Thioredoxin is a small bacterial protein that reduces disulfide bonds in other proteins using a pair of cysteines. The site considered here surrounds those cysteines and consists mostly of loops, with a little helix and strand.

Target sequence: MAGPNTLEFTDENFEAEVEGAGVPVLVDFWAEWCGPCQMLGPVIDELATDFNDRARVGKLDFDAAPQTAARFGVHSIPTVILFHEGKEVDRIVGLRPKADYQKRLEALLASA

Starting design, a 72-residue minibinder: MRRRRRRRRLEEEFMQMMQDNFEAVRRYFMRRIRRLRAAGQHEEARELRRQYERHLDQAYEDYRDLYRQLFE

Predicted complex (target, then binder):
């Protein structure tokens, strides 16, 4: 279950919510069975709160959204993909410290 | 002394959590692979097996890095 500022992305809403966004979007690809993904969950919730009015931050269940996972070639989880102006601009494969995600979001906001 | 015992206890709990997760992931993927094989979907089963193996490689690295962050 995502935190109060964390969005839920699905095959059904991905185009509108991620590709149609007017701000940068961070998408955390995860699954219930994935232990490291569970460890990343709270970090993603913190980022969602920290960037609430500047970026969209959300989670995508790898098992429930297979079309989107396949479309972006997500081969292992956790994987975080950053989107700007409807396009993938960066990705982080595996579990990283919060600062790594934060720096990348801040860089996108600064380049805007 | 107490800090050292607590750390060793936490390390044991971490290792147990990691082992439990690897077993849960194995059960998750093997059940699905067996279902695909039983349905005659052999190429899909092979792809799911490769996905499982990629996840294992990544999970090992993630748990190793998390262990270092927490205990080193």
């Amino acid at each position: 279950m995502a935190g109060p500022n964390t969005l839920e992305f699905t095959d059904e809403n991905f185009e509108a919510e991620v590709e149609g966004a007017g701000v940068p979007v961070l998408v955390d690809f995860w699954a219930e069975w994935c232990g490291p993904c569970q460890m990343l969950g709270p970090v993603i919730d913190e980022l969602a709160t920290d960037f609430n009015d500047r970026a969209r931050v959300g989670k995508l269940d790898f098992d429930a959204a297979p079309q989107t996972a396949a479309r972006f070639g997500v081969h292992s989880i956790p994987t975080v993909i950053l989107f700007h102006e409807g396009k993938e601009v960066d990705r982080i494969v595996g579990l990283r410290p919060k600062a790594d995600y934060q720096k990348r979001l801040e860089a996108l906001l600064a380049s805007a | 002394m107490r800090r050292r015992r607590r750390r060793r206890r936490l390390e044991e709990e971490f290792m147990q959590m990691m082992q439990d997760n690897f077993e849960a992931v194995r059960r998750y993927f093997m059940r699905r692979i067996r279902r695909l094989r039983a349905a005659g979907q052999h190429e899909e089963a092979r792809e799911l097996r490769r996905q499982y193996e990629r996840h294992l490689d990544q999970a090992y690295e993630d748990y190793r890095d998390l262990y270092r962050q927490l205990f080193e």

All structures and outcomes below come from computation, and none has been checked by experiment.

The starting design met the target with two helices. From the first, V25, Y28 and F29 gathered around target W33, N21 hydrogen-bonded to the backbone beside it, and M17 lay against target M39. The second helix ran past target H75 and S76, then P36, G94 and L95. Each mutant was made from the best design at that point, called the parent, and compared with it.

## Mutant 1: V25→I/Q58→M/L66→F

Predicted binding was weaker with V25→I/Q58→M/L66→F. In the parent, V25 touched target W33, Q58 lay against target S76 and G94, and L66 met target M39. The mutations enlarged two hydrophobic side chains and removed a polar amide. The mutant could not be placed reliably on the target, so the responsible change was unclear.

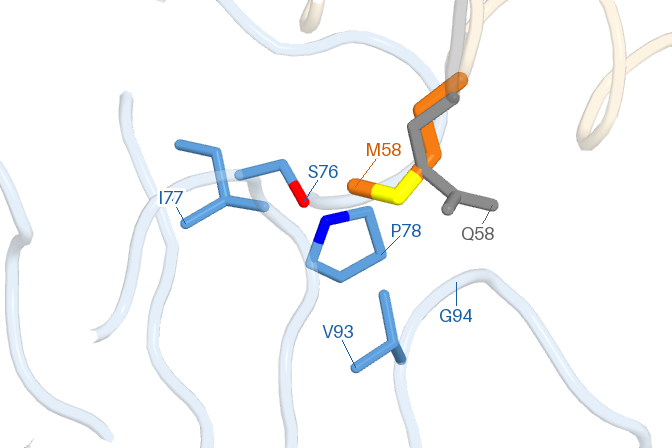
Q58→M near target S76, V93 and G94, with the old side chain in gray, the new one in orange and target residues in blue. The close-ups each come from a single predicted structure, whose polar contacts are dashed; only those that persist from model to model count as bonds in the text.

## Mutant 2: F29→L/D62→T

With F29→L/D62→T, computed binding went down sharply. Binder F29 had rested on target W33, while D62 had fitted against target P36, G94 and L95 and hydrogen-bonded to the L95 backbone. No dependable pose emerged. Leucine lacks the aromatic ring and threonine the carboxylate, and either loss could have mattered.

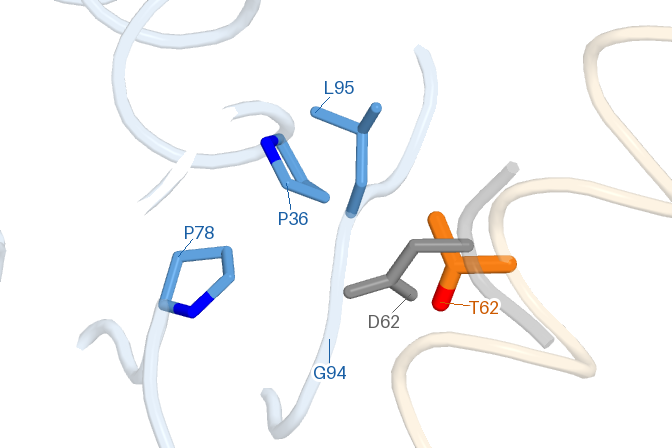
D62→T, laid onto the parent's pose, with target P36, G94 and L95.

## Mutant 3: F29→L/L66→S

F29→L/L66→S made predicted binding much weaker, and the placement was uncertain. The ring against target W33 was again gone, this time along with the leucine against target M39. A small, polar serine would be expected to cover methionine poorly, though F29→L may also have contributed.

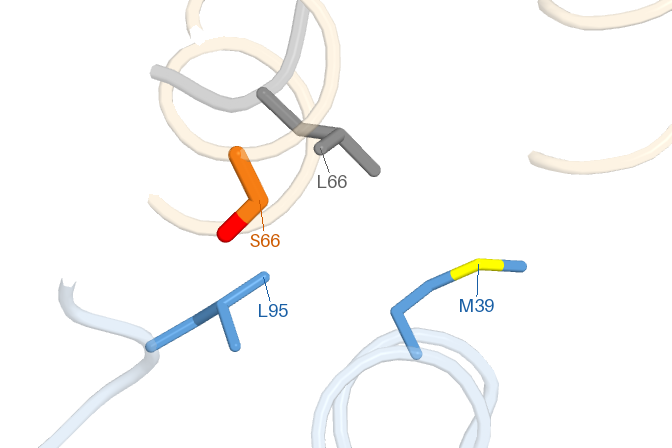
L66→S, overlaid on the parent's pose, beside target M39 and L95.

## Mutant 4: Q58→N/L66→V

Computed binding fell with Q58→N/L66→V. Each mutation kept the general chemistry of its residue but removed a carbon. Shorter side chains may have struggled to reach target S76 and G94 from position 58, or target M39 from position 66, but the model was too uncertain to show this.

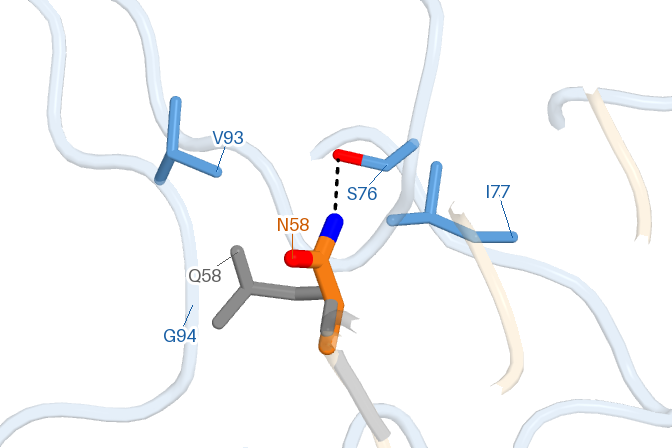
Q58→N with target S76, I77, V93 and G94.

## Mutant 5: N21→D/D62→I

The pair N21→D/D62→I gave far weaker predicted binding, with no convincing arrangement of the complex. Both original residues had hydrogen-bonded to target backbone, N21 at W33 and G35, and D62 at L95. Aspartate cannot donate a hydrogen bond as asparagine does, and an isoleucine side chain forms none, so both anchors were plausibly compromised.

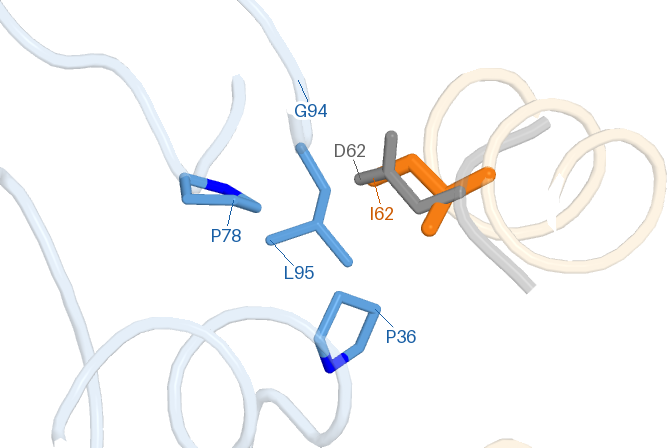
D62→I near target P36, G94 and L95.

## Mutant 6: F29→K/R54→N

After F29→K/R54→N, computed binding dropped steeply. Lysine put a flexible, charged chain where a ring had met target W33. Asparagine shortened a residue that had leaned on target H75 and hydrogen-bonded to its backbone. Without a trustworthy pose, the two effects could not be separated.

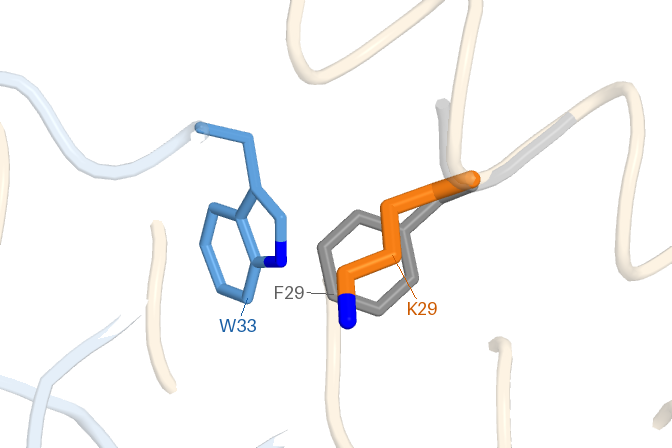
F29→K, superimposed on the parent's pose, next to target W33.

## Mutant 7: R54→N/Y63→E

Predicted binding was also much weaker for R54→N/Y63→E, whose position on the target remained unresolved. Besides replacing the arginine at target H75, this mutant removed the tyrosine lying against target P36. Aromatic rings pack well on proline, and a charged glutamate is probably a poor substitute.

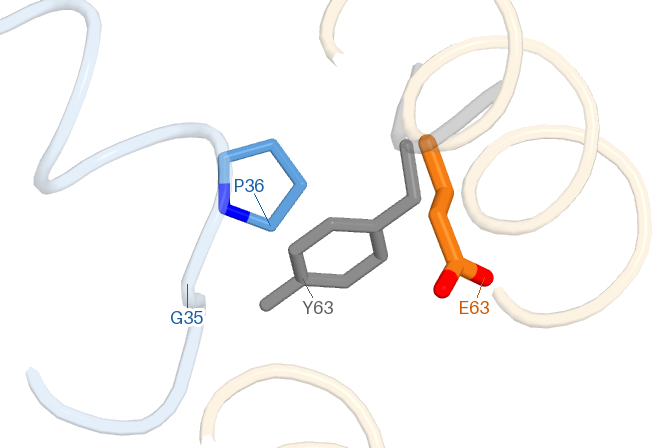
Y63→E, laid onto the parent's pose, with target G35 and P36.

## Mutant 8: M15→L/R54→N/Q58→R

M15→L/R54→N/Q58→R made predicted binding stronger. Position 15 had no lasting target contact before or after. N54 only grazed target H75 and S76, giving up the arginine's hydrogen bond. R58 kept the contacts with target S76 and G94 and also reached V93. Nearby, binder H55 picked up target F62 as Q51 let go of it.

Arginine's long chain may suit this stretch of surface, although no mutation here was tested alone. Since R54→N was tolerated in this setting, suspicion in mutants 6 and 7 shifted toward F29→K and Y63→E. This mutant became the parent.

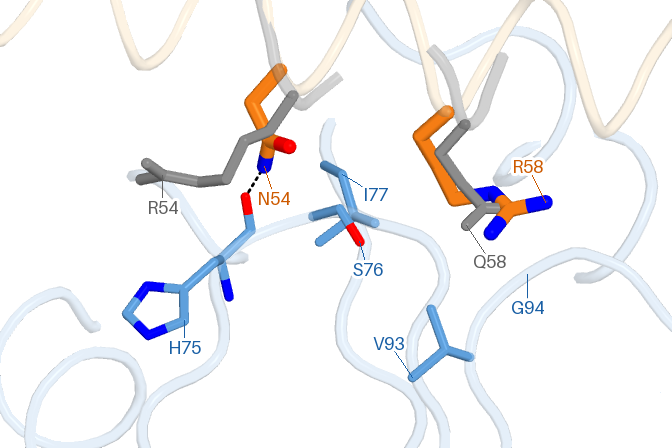
Q58→R and R54→N with target H75, S76, V93 and G94.

## Mutant 9: A24→K/A59→I

With A24→K/A59→I, computed binding went up substantially. A24 had made no consistent contact, whereas K24 formed a salt bridge with target E32 and lay against W33. A59 had just brushed target P36, whereas I59 nestled against W33, C34 and P36. Binder H55 also gained a hydrogen bond to the backbone of target I77.

Both alanines had apparently left room unused. Lysine offers a greasy stem for the tryptophan and a positive tip for the glutamate, while isoleucine can fill a nonpolar hollow. Their separate shares of the gain were unknown, and both were carried forward in the new parent.

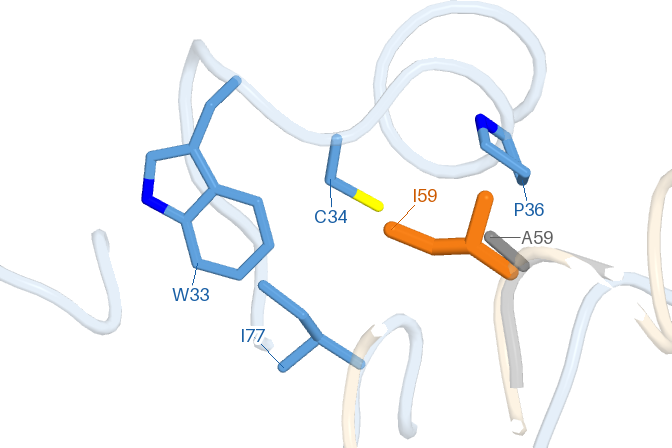
A59→I among target W33, C34, P36 and I77.

## Mutant 10: N21→P/V25→E/Y28→L

N21→P/V25→E/Y28→L sent computed binding far down, and no reliable complex was found. All three positions had faced target W33. Proline removed N21's hydrogen-bonding amide and could have distorted the helix, glutamate brought charge to a nonpolar contact, and leucine could not repeat Y28's hydrogen bond to target D63.

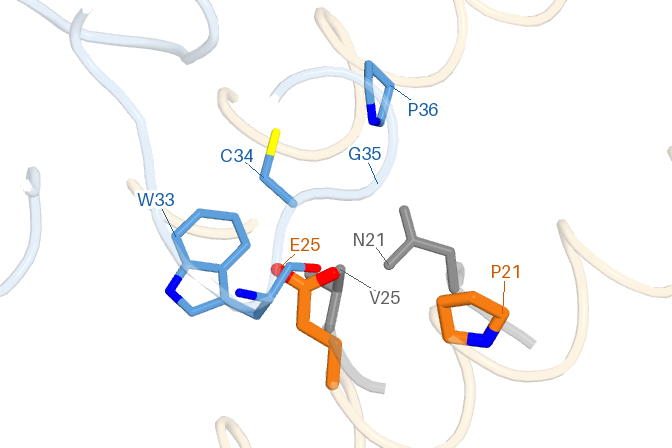
N21→P and V25→E, overlaid on the parent's pose, near target W33, C34, G35 and P36.

## Mutant 11: Y28→R/D62→I

Predicted binding became much weaker with Y28→R/D62→I. The binder adopted a different pose in which neither new residue held a contact with the target. Gone were Y28's interactions with target W33 and D63, and D62's with target P36, G94 and L95. Arginine might have seemed a natural partner for target D63, but no salt bridge appeared.

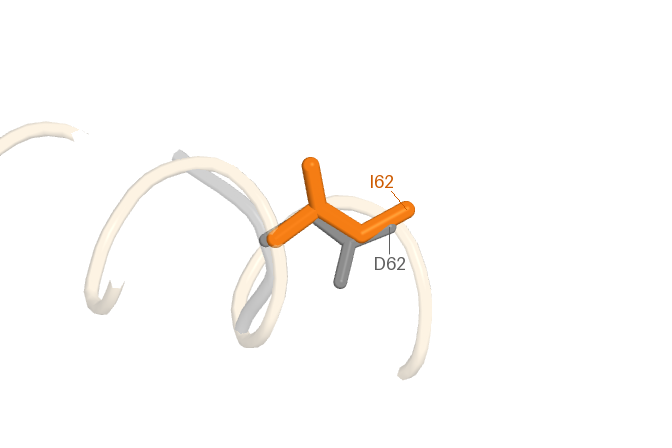
D62→I, with the parent laid onto the mutant's pose and no target residue close enough to draw.

## Mutant 12: M17→Q/Y28→K/R58→V

For M17→Q/Y28→K/R58→V, computed binding went down a long way. Glutamine made the contact with target M39 more polar, lysine removed the ring beside target W33, and valine cut back the side chain at target S76 and G94. Any of these could have hurt, and the pose was too doubtful to say which.

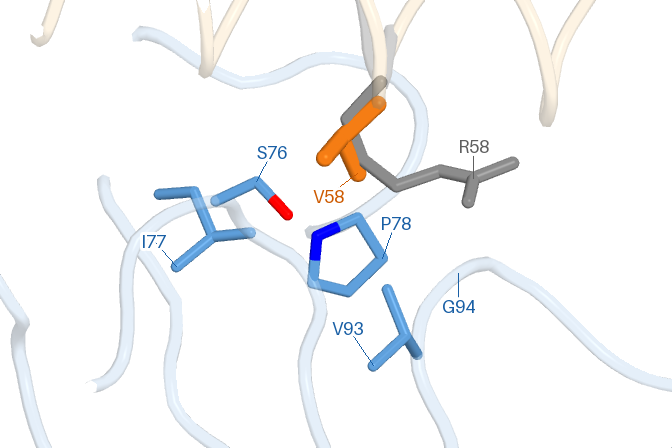
R58→V, superimposed on the parent's pose, with target S76, V93 and G94.

## Mutant 13: Y63→H/L66→K

Y63→H/L66→K left predicted binding far weaker and the binding mode unsettled. In this parent, binder Y63 covered target P36 and M39, and L66 covered M39 and L95. Those target side chains are all nonpolar, so a smaller, more polar ring and a charged lysine probably matched them poorly.

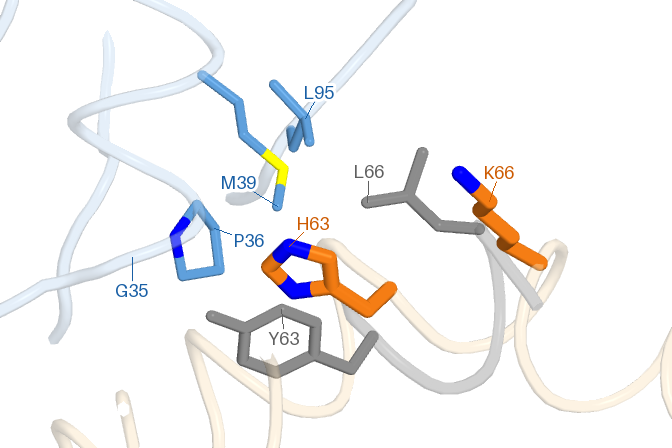
Y63→H and L66→K, laid onto the parent's pose, beside target P36, M39 and L95.

## Mutant 14: N21→D/V25→A

A large fall in computed binding followed N21→D/V25→A, and the model did not settle on a pose. Aspartate nearly matches asparagine in shape, but its charge and lack of a donor may not suit the backbone of target W33 and G35. Alanine also offered less surface than valine to W33.

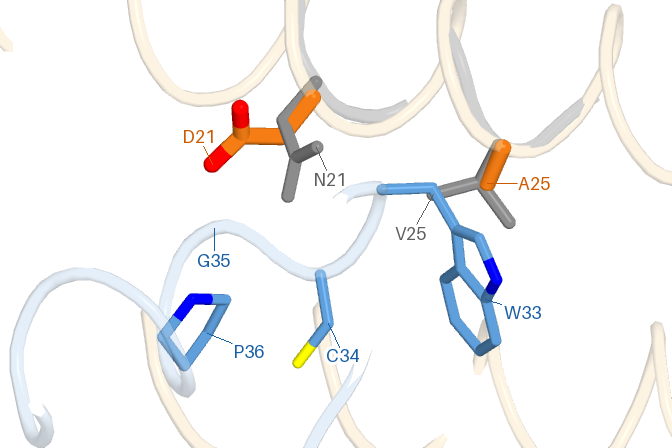
N21→D and V25→A, overlaid on the parent's pose, with target W33, C34 and G35.

## Mutant 15: Y28→H/E43→R/Q51→L

Predicted binding was about the same after Y28→H/E43→R/Q51→L. H28 still packed against target W33 and hydrogen-bonded to target D63, and it added a hydrogen bond to W33. Histidine, like tyrosine, combines a flat ring with a polar group, which may explain why it fitted.

Position 43 stayed out of the interface. L51 touched target F62 and H75 where Q51 had made no regular contact, yet the mutant gained nothing overall. The parent was kept.

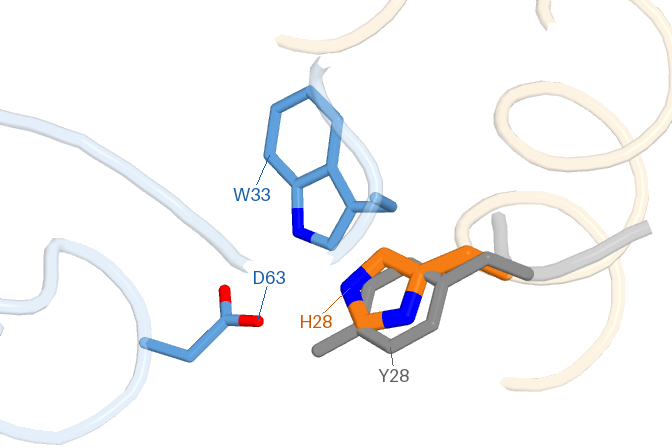
Y28→H with target W33 and D63.

## Mutant 16: V25→I/N54→Q

V25→I/N54→Q left computed binding essentially unchanged. I25 met target W33 as valine had, and the longer Q54 rested on target H75, which asparagine had only skimmed. The parent stayed in place. The tolerance of I25 here suggested that mutant 1 had suffered more from Q58→M or L66→F.

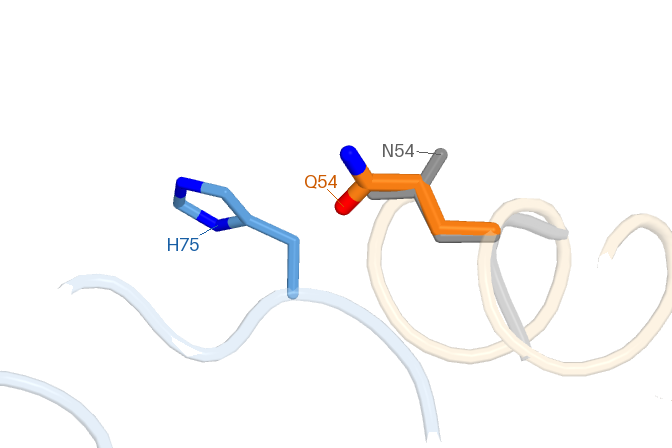
N54→Q beside target H75.

## Mutant 17: N21→D/I59→A/D62→E

With N21→D/I59→A/D62→E, predicted binding was far weaker and no credible pose remained. Alanine withdrew the bulk that had met target W33, C34 and P36, and both backbone-binding residues were altered. Glutamate kept D62's charge, but its extra carbon may have misaligned it with target L95. The individual costs could not be told apart.

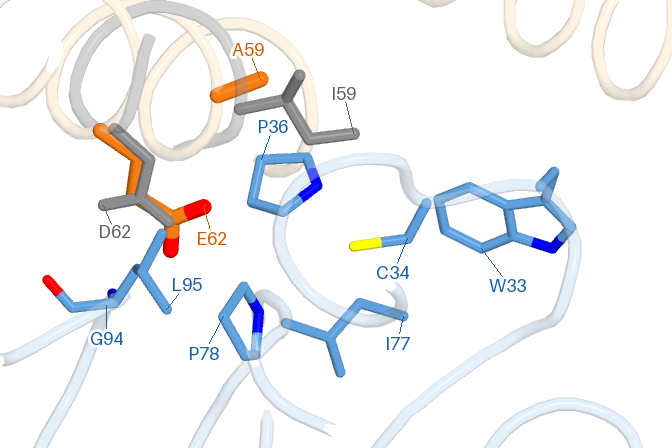
D62→E and I59→A, superimposed on the parent's pose, near target W33, P36, G94 and L95.

## Mutant 18: F29→H/I59→W

Computed binding went down heavily with F29→H/I59→W. H29 still touched target W33, while W59 kept the isoleucine's partners and added a hydrogen bond to the backbone of target I77. However, the binder shifted: N21 lost its hydrogen bonds to target W33 and G35, and K24 came off W33.

Tryptophan may have been too large for the hollow and displaced the first helix, although F29→H could have played a part. A new local bond did not make up for the losses.

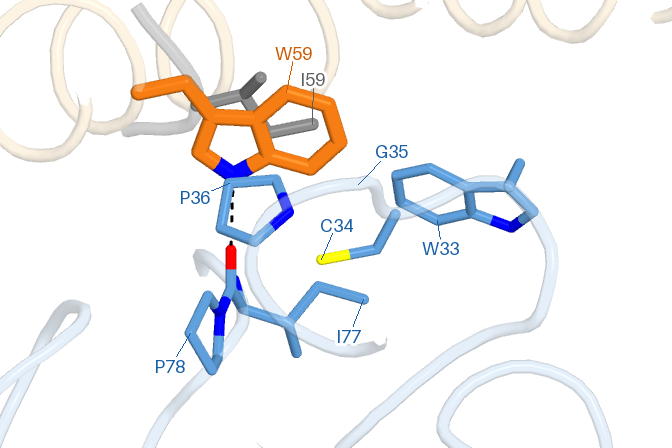
I59→W among target W33, C34, P36 and I77.

## What the target wants

The best design overall was mutant 9, carrying M15→L/A24→K/R54→N/Q58→R/A59→I. Its predicted binding was far stronger than that of the starting design, and its interface was modelled with confidence.

Final sequence: MRRRRRRRRLEEEFLQMMQDNFEKVRRYFMRRIRRLRAAGQHEEARELRRQYENHLDRIYEDYRDLYRQLFE

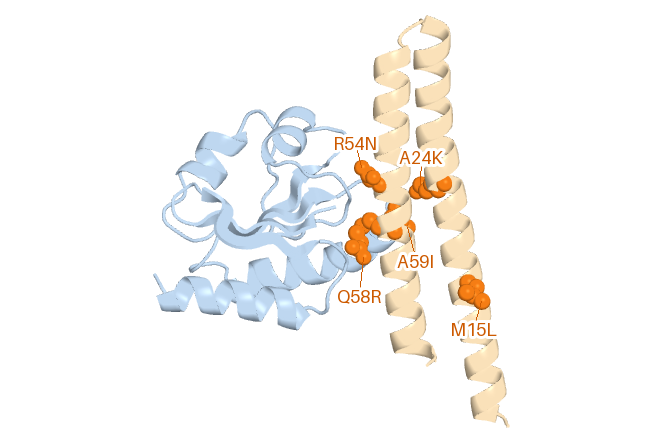
The whole final complex, with the target in pale blue, the binder in pale orange and side chains that differ from the start as orange spheres.

Because every mutant combined mutations, the preferences at single positions are inferences. The predictions favored surrounding target W33 with a small branched hydrophobe at binder position 25, phenylalanine at 29, and a ring at 28 that can hydrogen-bond to target D63, either tyrosine or histidine. The largest gain came with lysine at 24, paired with target E32, and isoleucine at 59, against target W33, C34 and P36.

They also favored keeping the binder's hydrogen bonds to target backbone, through N21, H55 and D62. Every mutant that replaced N21 or D62 had much weaker predicted binding, even when the replacement was a close relative. Binder M17, Y63 and L66 supplied nonpolar cover for target P36, M39 and L95, and the long R58 lay against target S76 and G94. Positions 15, 43, 51 and 54 appeared more forgiving.

The predictions argued against removing the rings at 28 and 29, putting charge at 25, 63 or 66, shortening 58, or crowding 59. They favored filling the space around the target's tryptophan and proline while leaving the backbone hydrogen bonds intact.